# Variants of a minibinder against EACC1

The target was effector-associated constant component EACC1, from Streptomyces.

Target sequence: MRVQVRVAAADGGETLTDLYHWFRENRDLRRDAEVRIRTPRQTGGHMGAVEIIDLVLGHGTGVGALALAYATWRRTRPTGPEVTFTRDGVSVTARNADTETLRHIEELLRPQNDDDAGSTGNT

Starting binder sequence: SNLVRPLLVAPKKGSGGGELDIVQITVDREKYTRRTRARVLDIFFKILVDQGVGPDDARRIAEETLNQ

Co-folded model of the target and the binder:
């Protein structure tokens, strides 16, 4: 499962970089997940570059592991930034989401075993 | 045109009563199947119930959100 994570923070990417290191140190993610950070292709016309965390979650990654890892990291913040999770054309943006909400978000992003190939979204 | 963007704004109850939880879902139209819509509705329903909304109201609000 490939998930992209962005956070809306006007700090030049410091919050995202801190989250990236947290994900890499997380026991449940580190063993079975690949965590990368990348900079979107943008020029200096914006307020600094905004980085994105790419996660590839292996089959051994426990249910809710991403949600728990993020929720645990977020507990150290007085207010949470807006976070966006993206997988396969589905993006979920939440602010101040608690652990239960984050679990629901991860549940939504989980791959479906059947009927993914049943999409008939012709336009 | 190619995106479906249901937005759920629910007041947080219990501990963060003065702060709104915002959940916006953006789905590429080609990925927005009946199954995906049902999953989004179910997730919005669960979020609302967790926030203290009664089940009947939670279902109605979730359905209204997806119809916008």

All structures here, and all gains, losses and ties in binding, were computed rather than measured.

## K31R and R35Y

The variant carrying K31R and R35Y was predicted to bind worse than the starting design. The binder's loop residue Lys31 had formed a salt bridge with target Asp88, and Arg35, in its first helix, had rested against target Gln112. Neither replacement could be placed reliably, so the cause remained unclear.

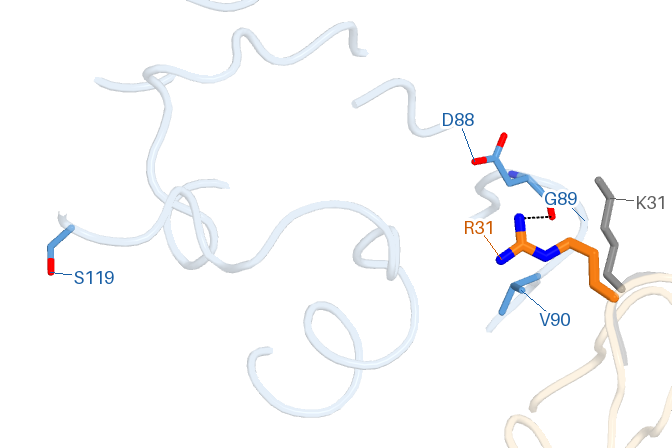
K31R, with the old side chain gray, the new one orange, and target Asp88, Gly89, Val90 and Ser119 blue. Dashes in these pictures mark polar contacts in a single prediction; the text goes by what most predictions agree on, which may be fewer bonds.

## E19T and R39W

Combining E19T with R39W weakened predicted binding. Binder Glu19, in a loop, had only grazed the target, whereas Arg39 had reached from the first helix to hydrogen-bond with the backbone of target Glu107, Leu108 and Arg110. Tryptophan's single donor was probably a poor substitute, although the new pose was uncertain and the mutations were not separated.

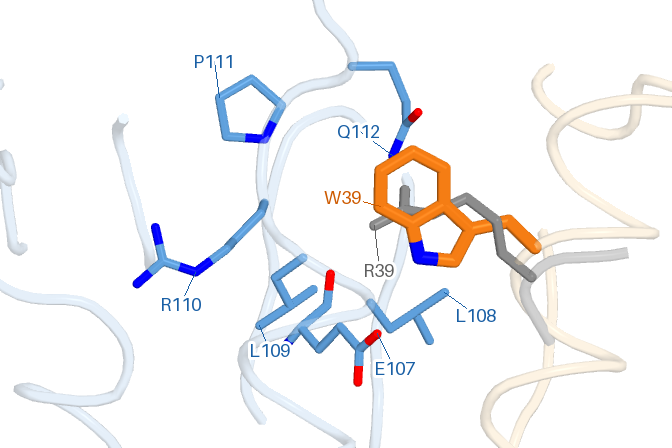
R39W laid onto the earlier pose, with target Glu107, Leu108, Leu109, Arg110, Pro111 and Gln112.

## I22V and V27K

With I22V and V27K, the binder was predicted to bind far worse. Its second strand had paired through Ile22 with the backbone of target Arg95, and Val27, in the following loop, had touched target Val90. No dependable pose emerged, but a charge beside that nonpolar valine was a plausible liability.

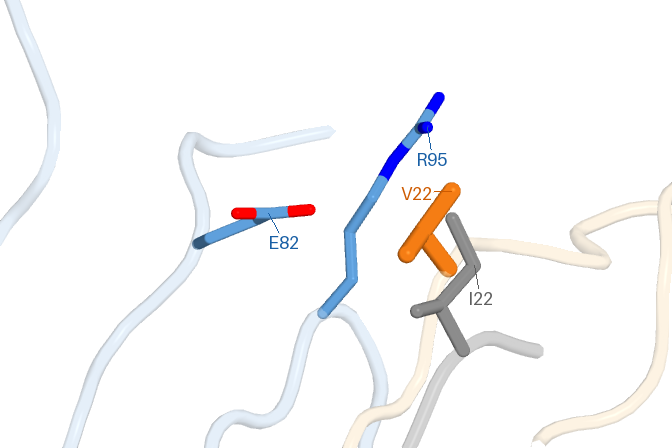
I22V with target Glu82 and Arg95.

## Q24R and R35E

Q24R and R35E left predicted binding about the same, so the starting design was retained. Binder strand position 24 kept its hydrogen bond to target Thr93, which used only backbone atoms. Binder Glu35 gave up the contact with target Gln112, suggesting that it had contributed little.

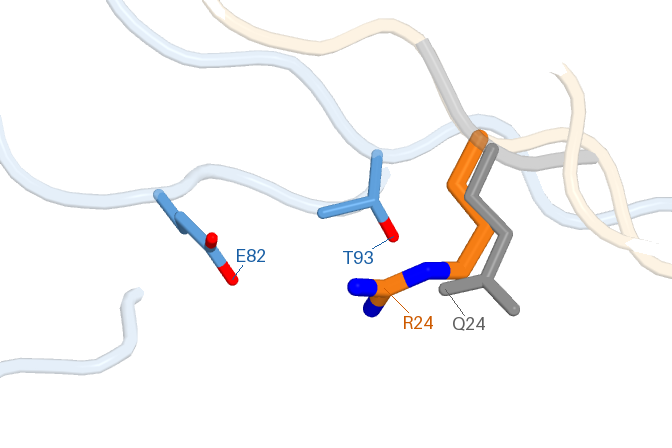
Q24R with target Glu82 and Thr93.

## D28P

D28P was predicted to bind far better and became the best design so far. Proline has no amide hydrogen, and this binder loop position lost its backbone hydrogen bond to target Gly89 while still lying against it. Proline may have stiffened the loop, or removing a negative charge near target Asp88 may have helped. Elsewhere, binder Lys12 settled against target Asn96 and hydrogen-bonded to its backbone, despite approaching the positive target Arg74.

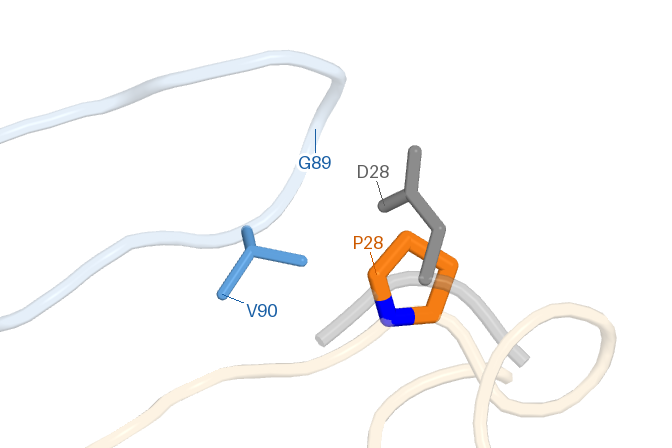
D28P with target Gly89 and Val90.

## K12S

Adding K12S to the Pro28 design made predicted binding far worse. The short serine in this binder loop lost hold of target Asn96, and the binder's second strand shed contacts with target Arg95, Asn96 and Thr101. In this background, lysine apparently helped secure that end of the interface.

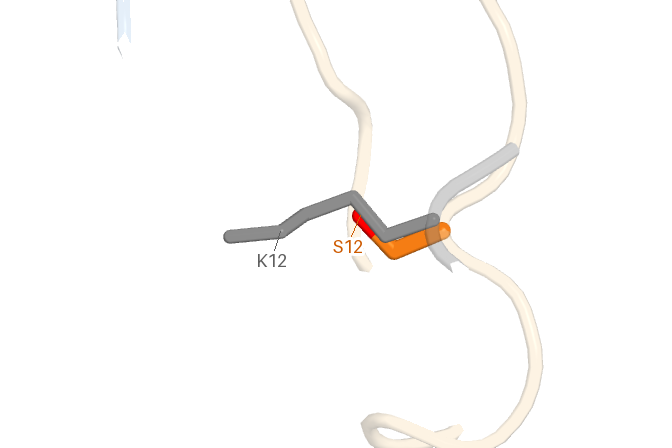
K12S, with the old binder laid onto the new pose and no target residue near enough to draw.

## K12Q and L20R

The K12Q and L20R variant was also predicted to bind far worse. Binder Gln12 made no lasting target contact, and strand position 20 lost its backbone hydrogen bond to target Asn96. The pattern resembled K12S, although either mutation could have contributed.

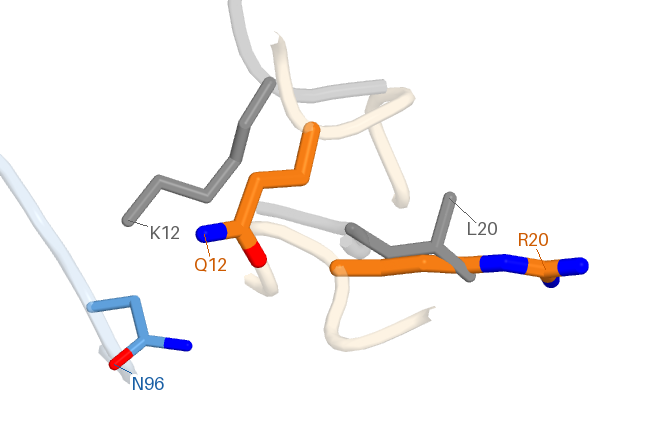
K12Q and L20R with target Asn96, the old binder laid onto the new pose.

## R39M and I43V

Predicted binding fell sharply with R39M and I43V, both in the binder's first helix. Methionine still lay against target Leu108 and Gln112 but could not donate arginine's hydrogen bonds to the target backbone. The smaller valine kept target His104 and Leu108 but no longer reached Glu107. Binder Lys12 also left target Asn96, so several losses may have added up.

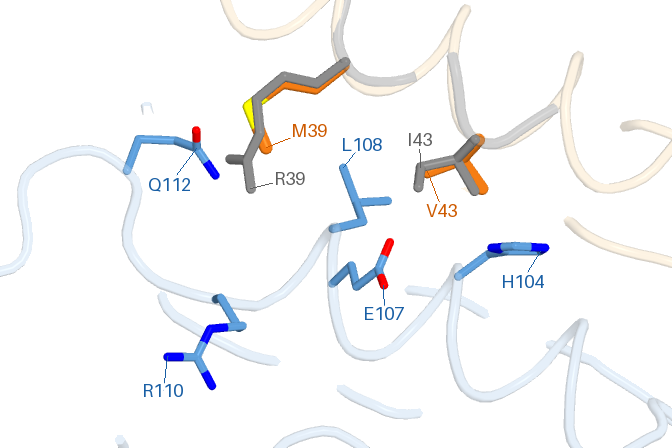
R39M and I43V with target His104, Glu107, Leu108, Arg110 and Gln112.

## A10V and I43F

A10V with I43F was predicted to bind better, and both joined Pro28 in the best design so far. Binder Phe43 retained target His104 and Leu108, gave up Glu107, and reached Val92 and Ile105, spanning the target's strand and helix. Val10, in the binder's first strand, made no stable target contact, so fuller hydrophobic packing by the ring seemed the likelier explanation, though this pair alone could not establish it. The gain came despite binder Lys12 releasing target Asn96.

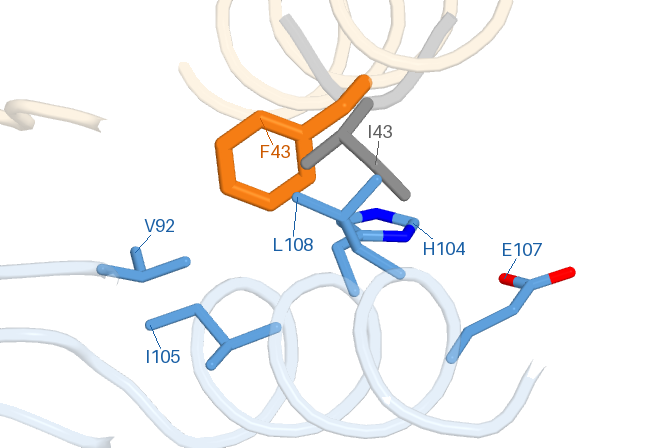
I43F with target Val92, His104, Ile105, Glu107 and Leu108.

## K12L and F43L

Against that design, K12L with F43L was predicted to bind worse. Binder Leu43 touched target His104 and Ile105 but missed Val92 and Leu108. Binder position 12 had no persistent target contact before or after, and a new salt bridge from binder Arg35 to target Asp114 evidently did not compensate.

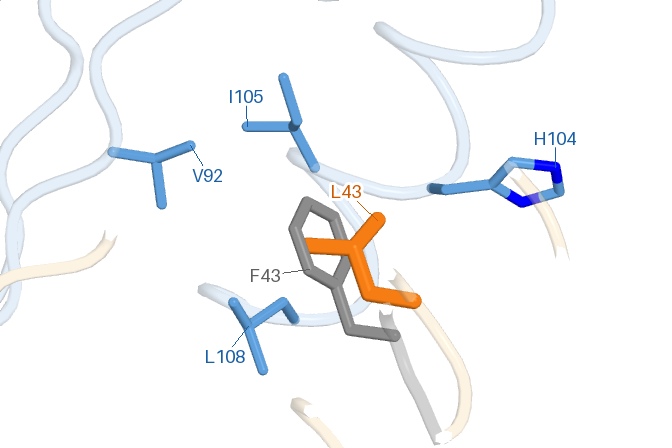
F43L with target Val92, His104, Ile105 and Leu108.

## F43L

F43L alone also lowered predicted binding. Contact with target Val92 and Leu108 again disappeared, although binder Lys12 regained its hydrogen bond to target Asn96. This isolated binder position 43 and suggested that hydrophobicity was not enough: the site seemed to need the reach of the ring.

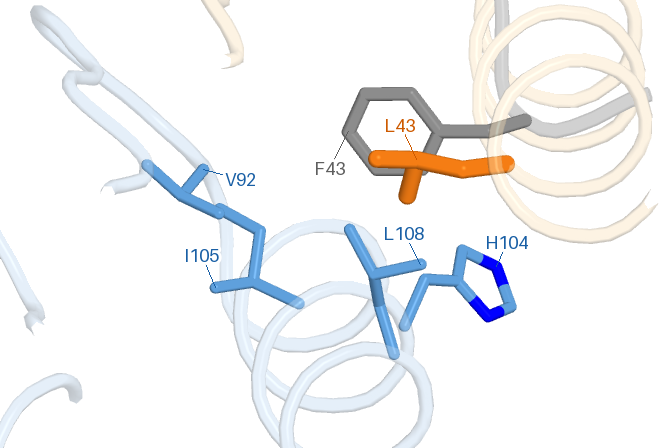
F43L among target Val92, His104, Ile105 and Leu108.

## Q24Y and D50H

Q24Y and D50H gave a variant predicted to bind worse. Binder Tyr24 kept the backbone pairing with target Thr93 and also leaned against it. In the binder's first helix, Asp50 had hydrogen-bonded to target His104, close to the like-charged Glu100; histidine instead bonded to target Asp98 and touched Glu100. Losing the His104 bond may have mattered, but the contacts did not clearly explain the decline.

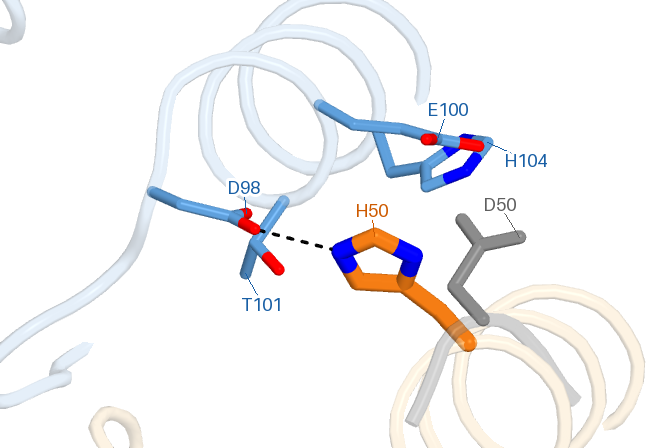
D50H with target Asp98, Glu100, Thr101 and His104.

## T26V

T26V made no appreciable difference to predicted binding and was not kept. This binder strand position preserved its backbone hydrogen bond to target Ser91. Valine has nearly the shape of threonine, so the hydroxyl appeared dispensable.

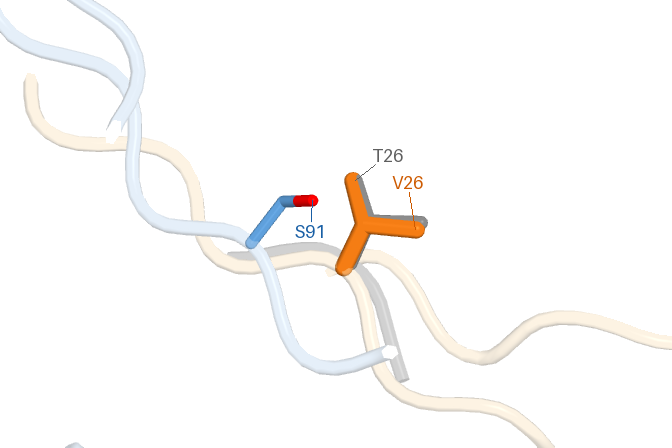
T26V with target Ser91.

## R39I

The R39I variant was predicted to bind far worse. Binder Arg39 had lain against target Leu108 and hydrogen-bonded to its backbone, whereas isoleucine only brushed target Leu108 and Gly118. Carbonyls at the end of a helix suit a long, positively charged donor, and its loss would also fit the tryptophan and methionine variants.

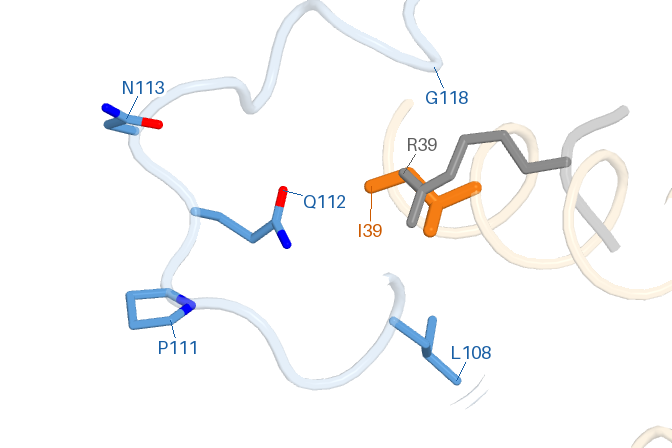
R39I with target Leu108, Pro111, Gln112, Asn113 and Gly118.

## T26I

With T26I, predicted binding was essentially unchanged, and threonine stayed. The backbone bond to target Ser91 survived, though binder Lys31 lost its hydrogen bond to the backbone of target Asp88. Threonine, valine and isoleucine are all beta-branched and favor strands, which may explain their equivalence here.

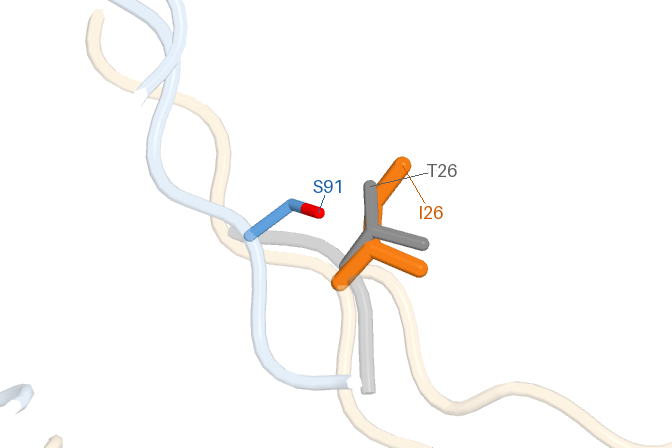
T26I with target Ser91.

## F43L and E63D

Pairing F43L with E63D produced worse predicted binding. Position 63, in the binder's second helix, had no sustained target contact with either side chain. Binder Leu43 once more fell short of target Val92 and Leu108, much as it had alone.

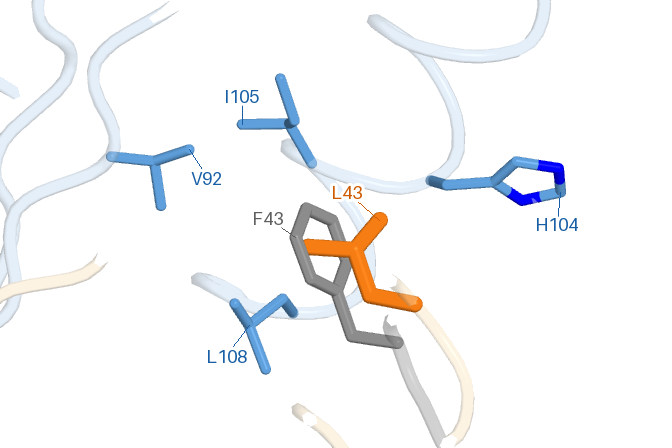
F43L beside target Val92, His104, Ile105 and Leu108.

## D21L and I25V

D21L and I25V, both in the binder's second strand, were together predicted to improve binding and were carried forward. Position 21 traded a salt bridge with target Arg95 for packing against target Ala97 and Thr101. Binder Val25 kept target Leu108 but lost Val92, while binder Lys12 and Leu20 recovered their hydrogen bonds to target Asn96. The leucine may have seated that end of the strand better, but neither mutation was tested alone.

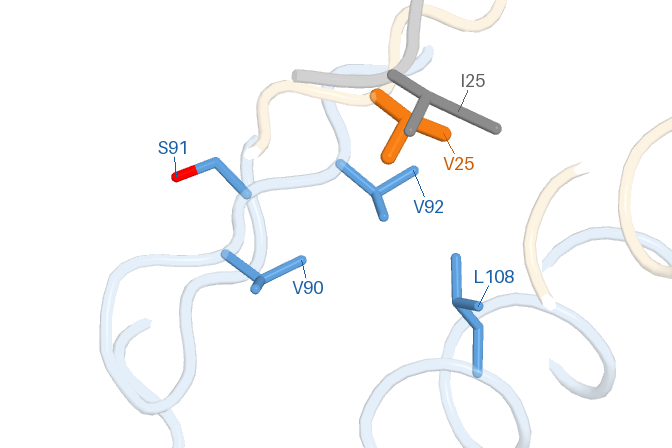
I25V with target Val90, Ser91, Val92 and Leu108.

## The design with A10V, D21L, I25V, D28P and I43F

The best design overall carried these five mutations. It was predicted to bind far better than the start, with a confidently modelled interface.

Final binder sequence: SNLVRPLLVVPKKGSGGGELLIVQVTVPREKYTRRTRARVLDFFFKILVDQGVGPDDARRIAEETLNQ

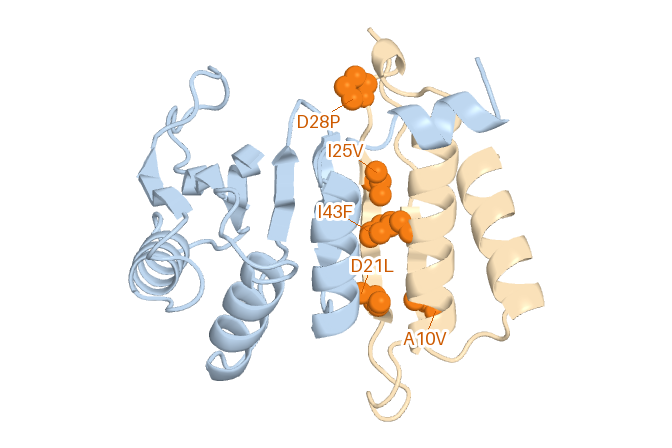
The whole final complex, with the target pale blue, the binder pale orange, and side chains that differ from the start as orange spheres.

## What the predictions favored

The predictions favored a binder that paired a strand with the target's strand and laid a helix against the target's helix. Binder positions 22, 24 and 26 supplied backbone hydrogen bonds to target Arg95, Thr93 and Ser91, with any of the beta-branched side chains acceptable at 26. Proline was strongly preferred to aspartate at binder position 28, beside target Gly89. Binder Leu21 and Val25 were favored as a nonpolar pair, and Val27 remained against target Val90.

On the binder's helix, the models preferred an aromatic ring at 43, reaching target Val92, His104, Ile105 and Leu108, and arginine at 39, donating hydrogen bonds to the backbone where the target helix ended. Binder Lys12 was worth keeping near target Asn96, although its contact varied with the background.

The clearest changes to avoid in the binder were removing Arg39, shrinking Phe43 to leucine and shortening Lys12 to serine. Lysine at 27 and histidine at 50 also warranted caution, though each was modelled only alongside another mutation.